Substitutions in a nanobody against archaeal pyruvate synthase

The nanobody covers a patch of pyruvate synthase where two helical stretches lie beside a strand and its nearby loops. This surface mixes exposed hydrophobic side chains with acidic and basic ones. All structures here are computed, and every effect on binding is a prediction drawn from them, not a measurement.

Target sequence: MLLTPTVDIIDIRFHGRAGQGVVTASRLLGEAAILNGKWVHAFPNFGPERMGAPVSAFTRISEEKFTVKTQIENPDVIVIIDPSLVKEEKYYAGLKPGGKIIVNSSVVPEVLLKFTLEYEVWIVDGDKISREYLGRTIANTVMLGSLLKVTNLVEIDDLISVLKDKFSGKIAEKNIKAINAAYEEVKII

Starting binder sequence: EVQLVESGGGLVKPGGSLRLSCAASGFDISERYLFWFRQAPGKEREFVSAITRSGIAKYADSVKGRFTISRDNAKNSLYLQMNSLRAEDTAVYYCVTVEFEGIDYEPYWGQGTLVTVSS

Predicted structure:
């Protein structure tokens, strides 16, 4: 048997813009999942546009080894890191039935209300949290805190260990506080 | 060529201690997460311990307080100090690394070293 059952595989697709650390968020989640003892595939998905354009990345997490390394066409979870993308329906394409949507937004646009009929839709003001705790508007790591609350893919302590390994001193402490805030503040619509 | 070679396994009485070593070659461990996994007869592989590049350690609940993971980047080696050993610690112990370069987080496993805890 060369393929694992799909019940133990979770595919996450991230959307944002170049310069917002979208690929970094995908890789940080992967590192946390590896510390959690899981199998991981994490990579960018570059569209036809580049430089300041929409960017996607994805992370596949499994309890068992998998050998298929294909583009994620039907994710279980979609994370919108950049608020400007929230209103465009194309960024939600391919989400599996019963899938989950997590968006960085201070408001609930009409498009999200439509999606609540079919999907779990979660919202957090990641830009506000980023400004409060990090002193700048960059929500990539912040959105991981909310993702862990919604999906429970790995323990938040695993992500904290990754952050302490990547960042030193005060930078790590600020990111940890921001992630905890996003974990607590994300809410279902 | 990446190689991981475990040593230090053997027969030990309950309550005893062993120190496992893993010598790495073909790559520099300083940029790697390193792991110990184990597999008891008839059971699936299970996580034992991990250590990050900077030395932050994680342990399975079943071994916390008894096992200590460490790394020596200068010797390109990983260690597991096992104290207060119990019969349920009997297993083949594997050294594991994960590469973070490129798009793949592929683990590489050593061949393992057998630890038997028995009277």
């Amino acid at each position: 048997m060369l393929l694992t059952p799909t019940v133990d595989i979770i595919d996450i697709r991230f959307h944002g813009r170049a310069g917002q650390g979208v690929v970094t968020a995908s890789r940080l989640l992967g590192e946390a999942a590896i510390l959690n003892g899981k199998w991981v595939h994490a990579f960018p998905n570059f569209g036809p546009e580049r430089m300041g354009a929409p960017v996607s990345a994805f992370t596949r997490i499994s309890e068992e080894k998998f050998t298929v390394k294909t583009q994620i066409e039907n994710p279980d979870v979609i994370v919108i890191i950049d608020p400007s993308l929230v209103k465009e329906e194309k960024y939600y394409a391919g989400l599996k039935p019963g899938g989950k949507i997590i968006v960085n937004s201070s408001v609930v646009p009409e498009v999200l209300l439509k999606f609540t009929l079919e999907y779990e839709v979660w919202i957090v003001d990641g830009d506000k949290i980023s400004r409060e705790y990090l002193g700048r508007t960059i929500a990539n790591t912040v959105m991981l805190g909310s993702l862990l609350k919604v999906t429970n893919l790995v323990e938040i302590d695993d992500l904290i260990s990754v952050l302490k390994d990547k960042f030193s001193g005060k930078i790590a402490e600020k990111n940890i506080k921001a992630i905890n805030a996003a974990y607590e503040e994300v809410k279902i619509i | 060529e990446v190689q991981l070679v475990e040593s230090g396994g053997g027969l030990v009485k309950p309550g005893g201690s062993l120190r496992l070593s893993c010598a790495a070659s073909g790559f520099d461990i300083s940029e790697r997460y390193l792991f110990w996994f184990r597999q008891a007869p008839g059971k699936e592989r299970e996580f034992v311990s991990a250590i990050t590049r900077s030395g932050i350690a994680k342990y399975a609940d079943s071994v916390k307080g008894r096992f200590t993971i460490s790394r020596d980047n200068a010797k390109n080696s990983l260690y597991l100090q096992m104290n207060s050993l119990r019969a349920e610690d009997t297993a083949v112990y594997y050294c594991v690394t994960v590469e973070f370069e490129g798009i793949d987080y592929e683990p590489y496993w050593g061949q393992g070293t057998l630890v038997t805890v028995s009277s």

Residues are numbered sequentially along each chain, not by an antibody scheme. Substitutions are always in the binder, and each mutant is made from, and compared with, the running best.

1. Should Tyr33Arg + Gly102Leu + Glu106Arg be avoided? Prediction: Yes, binding drops sharply. In the starting design, CDR1 Tyr33 hydrogen-bonds to target Glu31 and lies against Leu35. In CDR3, the Gly102 backbone bonds to target Arg27, and Glu106 pairs with target Lys69. The mutant cannot be placed reliably. Reversing the charge beside that lysine may hurt, but no substitution is isolated.

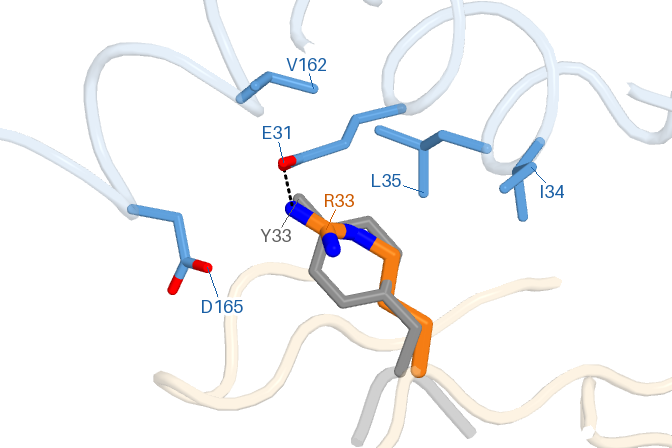
Tyr33Arg near target Glu31, Leu35 and Asp165, with the old side chain gray, the new one orange and target residues blue. Here and below, any dashes link polar atoms that lie close in one sampled model; the text follows the consensus of the predictions, so the two can differ.

2. Will the target be bound less tightly after Arg53Ile + Lys58Arg + Tyr105Trp? Prediction: Yes, much less tightly. In CDR2, Arg53 forms salt bridges with target Glu31 and Asp165, and Lys58 with target Asp158. CDR3 Tyr105 sits between the target's helix and strand. No dependable complex emerges for the mutant, so contacts cannot show which change is responsible.

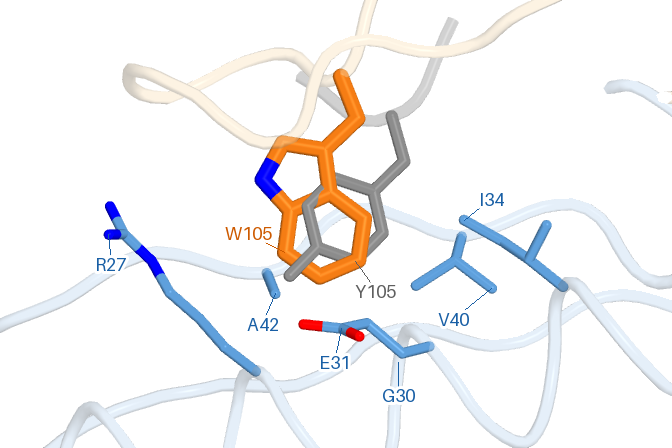
Tyr105Trp among target Arg27, Ile34, Val40 and Ala42.

3. Could you tell me whether Phe35Met + Thr52Val + Arg53Leu tends to improve or spoil binding? Prediction: It tends to spoil it. Beforehand, Phe35 touches target Ile34, while Thr52 and Arg53 make polar contacts with target Asp165. Valine and leucine side chains cannot supply such bonds, but the mutant's placement is uncertain and the cause remains open.

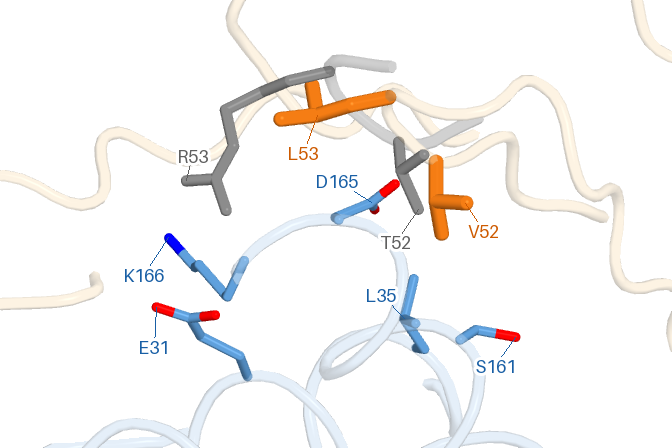
Thr52Val + Arg53Leu near target Glu31, Leu35 and Asp165.

4. What is the expected affinity change for Lys58Arg + Val98Ile + Tyr105Gln? Prediction: A large decrease. In the running best, Lys58 contacts target Leu35 and Asp158, Val98 meets target Ile34, and Tyr105 nestles among target Arg27, Gly30, Ile34, Val40 and Ala42. Losing that ring plausibly costs packing, though there is no trustworthy model of this complex to check.

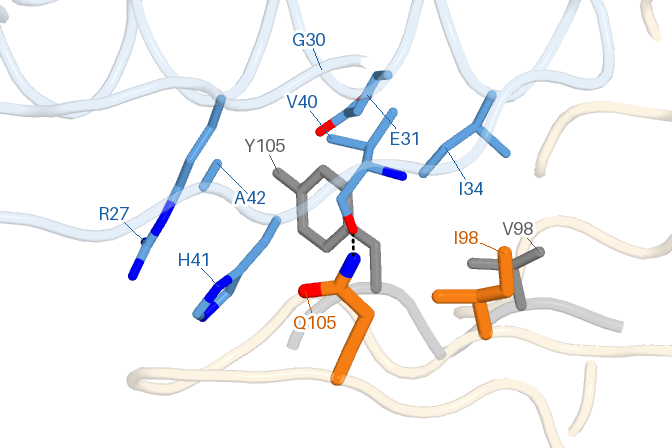
Tyr105Gln + Val98Ile with target Arg27, Ile34, Val40 and Ala42.

5. Should Ile103Gln be avoided? Prediction: Not necessarily; it is about neutral. Ile103 in CDR3 rests on target Phe43, and glutamine extends to target Pro44 and Phe46 as well, while Tyr105 loses touch with target Gly30. A polar side chain may gain little from this hydrophobic patch. The starting design remains the running best.

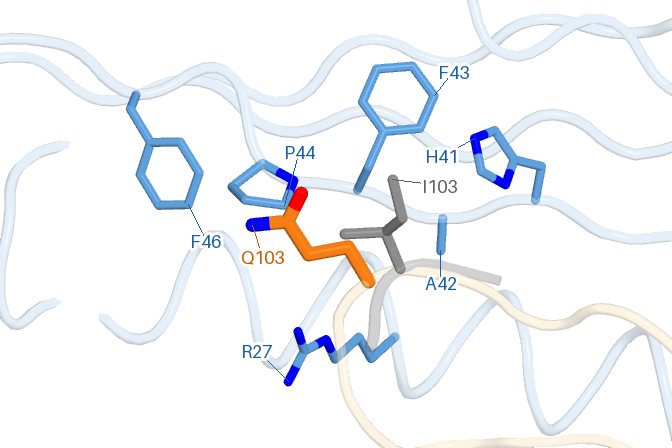
Ile103Gln beside target Phe43, Pro44 and Phe46.

6. Will the target be bound less tightly after Asp104Gln? Prediction: No, about equally tightly. Asp104 in CDR3 hydrogen-bonds to target His41 and forms a salt bridge with Lys69, whereas glutamine only grazes that histidine. These polar contacts seem to add little, perhaps because water competes for them. The substitution is not kept.

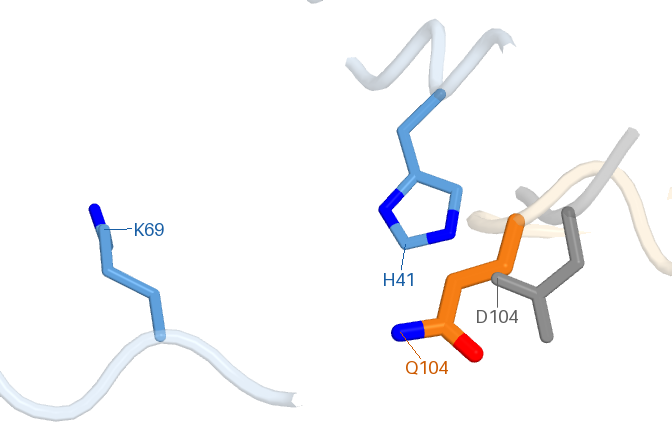
Asp104Gln with target His41 and Lys69.

7. Does Tyr105Trp on its own tend to improve or spoil binding? Prediction: It tends to improve it. Tryptophan gives up tyrosine's hydrogen bond to the target Arg27 backbone. It keeps the packing against target Arg27, Gly30, Val40 and Ala42, and trades Ile34 for Glu31. The larger ring probably fills the space between helix and strand better. Trp105 is carried forward.

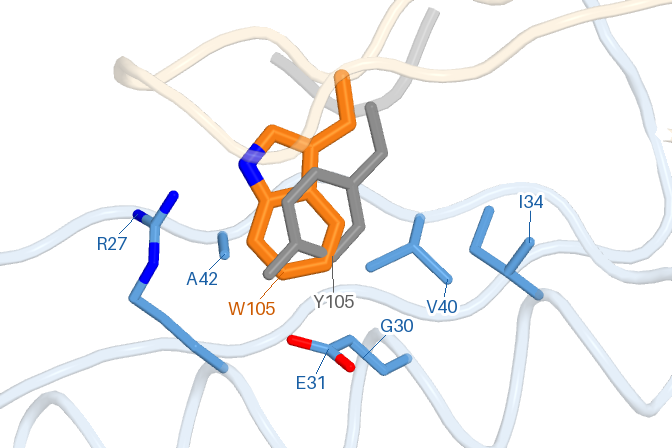
Tyr105Trp among target Arg27, Gly30, Glu31, Val40 and Ala42.

8. What is the expected affinity change for Thr52Ile? Prediction: A decrease. Both side chains touch target Leu35 and Asp165, but isoleucine loses the hydrogen bond to that aspartate while reaching target Ser161. Binder Ile56 also loses contact with the aspartate. A bulkier, wholly nonpolar residue may fit poorly against this helix.

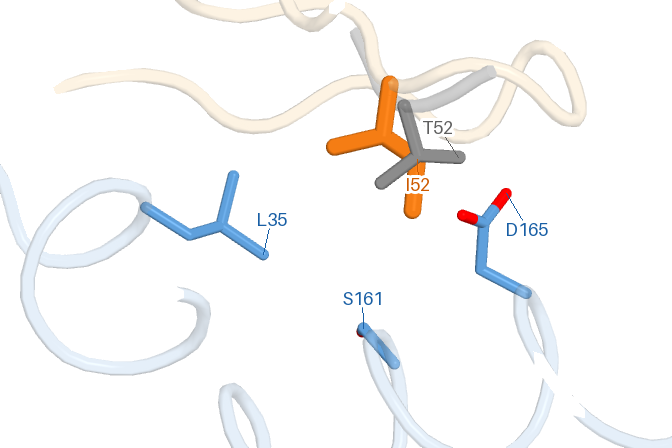
Thr52Ile beside target Leu35, Ser161 and Asp165.

9. Should Tyr33Trp + Ile103Tyr + Pro107Trp be avoided? Prediction: No, it boosts binding. Trp33 adds packing against target Ile34 and hydrogen-bonds to Asp165 instead of Glu31. Tyr103 spreads from target Phe43 to Val23, Pro44 and Phe46, and Trp107 reaches target Ile34 as well as Trp39. Broader aromatic coverage seems to outweigh losses such as the salt bridge from Arg53 to target Glu31. All three are kept, their separate contributions unknown.

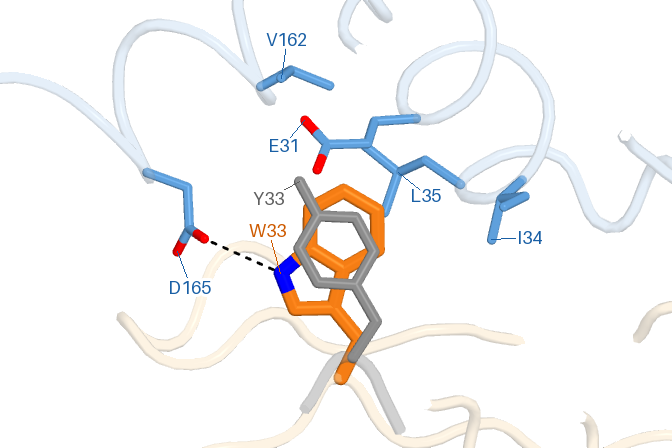
Tyr33Trp with target Glu31, Ile34, Leu35 and Asp165.

10. Will the target be bound less tightly after Trp33His? Prediction: Yes, less tightly. Histidine hydrogen-bonds to target Glu31, and Arg53 regains its salt bridge there. However, position 33 loses target Ile34 and Asp165, and Trp105 loses target Arg27, Gly30 and Ala42. The restored polar contacts apparently cannot make up for the reduced packing.

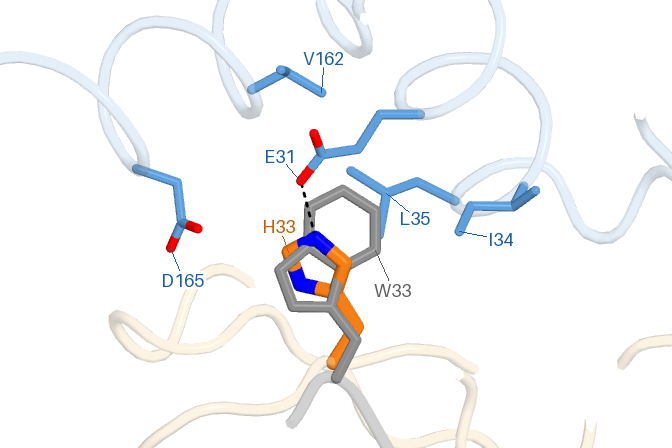
Trp33His with target Glu31, Ile34, Leu35 and Asp165.

11. Could you say whether Arg53Tyr + Tyr103Val + Trp107Ile tends to improve or spoil binding? Prediction: It tends to spoil it badly. The mutant removes a salt bridge to target Asp165, along with the rings covering the target's Phe43 patch and its Ile34 and Trp39. Smaller CDR3 side chains may leave these surfaces bare, but no reliable bound arrangement is found.

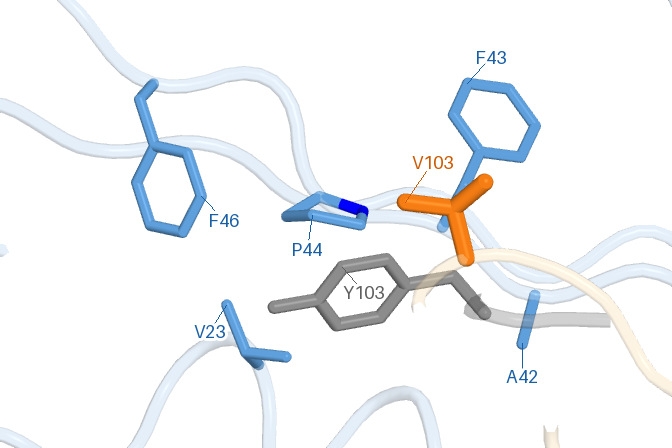
Tyr103Val near target Val23, Phe43, Pro44 and Phe46.

12. What is the expected affinity change for Arg53Leu? Prediction: An increase. Arginine pairs with target Asp165 but sits near the positive Lys166. Leucine lies against the aspartate and makes a backbone hydrogen bond with it, plausibly relieving repulsion. Trp33 gains target Val162, while Thr52 lets go of target Asp165. Leu53 is carried forward, although it also appears in mutant 3, with other substitutions and on an earlier design.

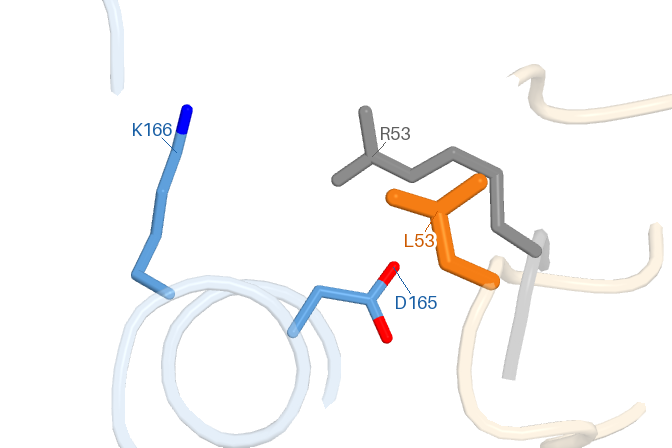
Arg53Leu beside target Asp165 and Lys166.

13. Should Ser54Ala be avoided? Prediction: Not necessarily; binding stays about the same. This CDR2 position loses its side-chain hydrogen bond to target Asp165 but keeps the backbone one, suggesting that the hydroxyl is dispensable. The running best is unchanged.

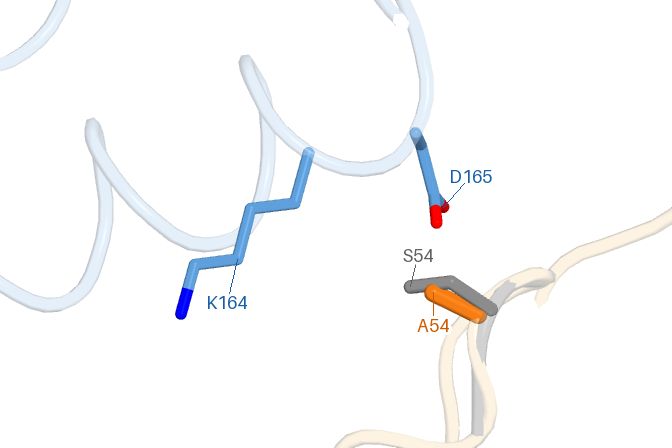
Ser54Ala beside target Lys164 and Asp165.

14. Will the target be bound less tightly after Ser54Lys + Tyr103Val + Trp105Gln? Prediction: Yes, less tightly. Lys54 keeps the backbone bond to target Asp165. Val103 gives up target Pro44 and Phe46 for a backbone bond with His41. Of tryptophan's broad footprint, Gln105 retains only target Ile34 and Val40, bonding to the latter's backbone. The binder shifts, and lost aromatic packing is a likely, though unisolated, cause of the decline.

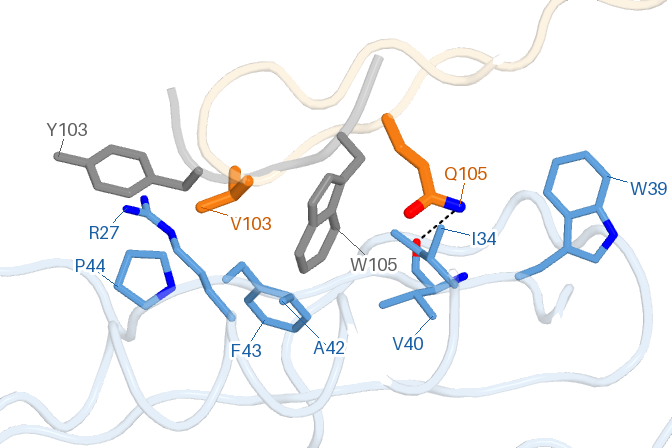
Trp105Gln + Tyr103Val with target Ile34, Val40, Phe43 and Pro44.

15. Does Ser54Ala + Lys58His + Phe100Tyr tend to improve or spoil binding? Prediction: It tends to improve it. His58 replaces lysine's salt bridge to target Asp158 with a hydrogen bond, still bonds to Ser161, and nestles against both and Leu35. In CDR3, Tyr100 stays on target Arg27 and bonds to the Ala42 backbone, which binder Asp104 releases. Since Ser54Ala alone is neutral, the gain probably comes from one or both of the others. All three are kept.

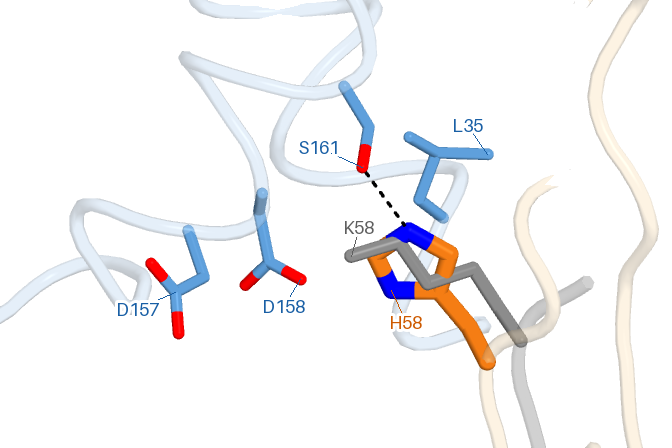
Lys58His with target Leu35, Asp157, Asp158 and Ser161.

16. What is the expected affinity change for Tyr103Arg? Prediction: A decrease. Tyrosine covers target Phe43, Pro44 and Phe46, whereas arginine merely brushes Ala42 and Phe43. Trp105 also loses target His41. A flexible, charged side chain seems a poor replacement for a ring on this nonpolar patch.

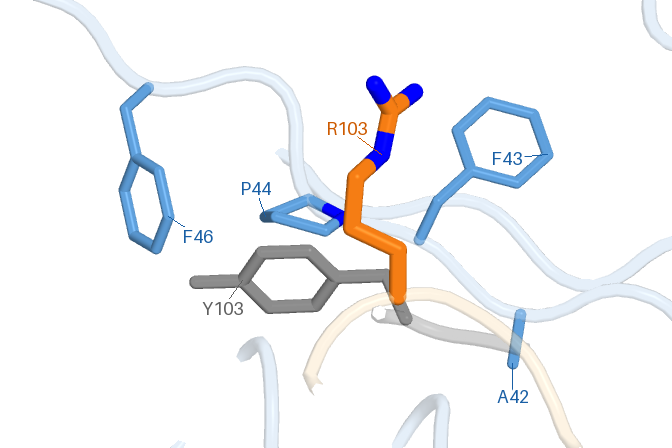
Tyr103Arg near target Ala42, Phe43, Pro44 and Phe46.

17. Should Thr52Leu + Ile56Ser + Gly102Asp be avoided? Prediction: Yes, binding drops steeply. Leu52 reaches beyond target Leu35 to Ser161 and Asp165, but Ser56 loses isoleucine's hold on target Ser161 and Lys164. Position 102 has no lasting contact before or after. His58 loses target Leu35 and its bond to Asp158, and framework Phe37 parts from target Trp39. Crowding and lost packing in CDR2 may together unsettle the interface.

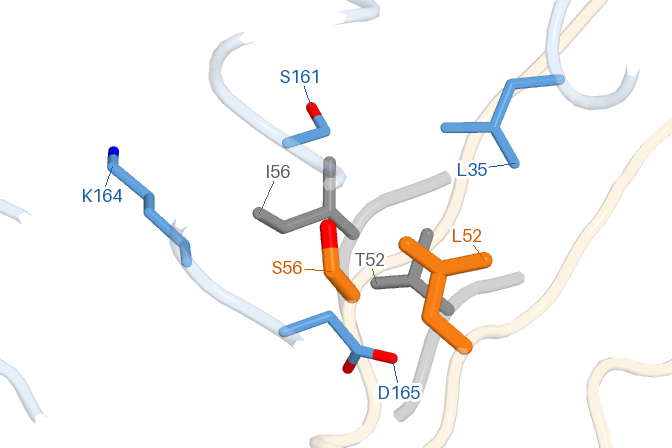
Thr52Leu + Ile56Ser with target Leu35, Ser161, Lys164 and Asp165.

The overall best is mutant 15, predicted to bind far better than the starting design. It carries Tyr33Trp + Arg53Leu + Ser54Ala + Lys58His + Phe100Tyr + Ile103Tyr + Tyr105Trp + Pro107Trp, and its interface is modelled with confidence.

Final binder sequence: EVQLVESGGGLVKPGGSLRLSCAASGFDISERWLFWFRQAPGKEREFVSAITLAGIAHYADSVKGRFTISRDNAKNSLYLQMNSLRAEDTAVYYCVTVEYEGYDWEWYWGQGTLVTVSS

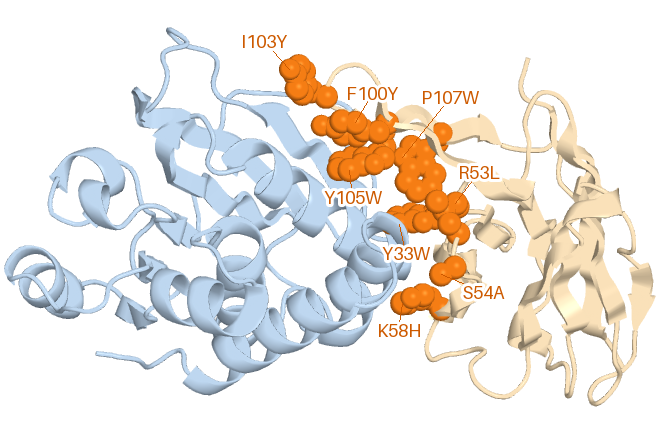
The final complex, with the target pale blue, the binder pale orange and side chains that differ from the start as orange spheres.

What does this target want from a binder? The predictions favor large aromatic side chains across its helix and strand. Single substitutions support Trp105 between target Arg27 and Val40, Trp33 over target Ile34 and Leu35, and tyrosine over arginine at position 103, against target Phe43, Pro44 and Phe46. Binder Trp107 joins framework Phe37 and Trp109 around target Trp39, and Tyr100 bonds to the strand's backbone, though none of these is tested alone.

Along the target helix bearing Asp158 and Asp165, the predictions favor an uncharged CDR2 face: compact threonine at 52, leucine at 53 and, on evidence from combined substitutions, isoleucine at 56 and histidine at 58. Serine or alanine serves at 54, and the salt bridge at 104 appears optional. They argue against shrinking the rings at 33 and 105, adding bulk at 52, or giving up broad packing for an extra hydrogen bond or salt bridge.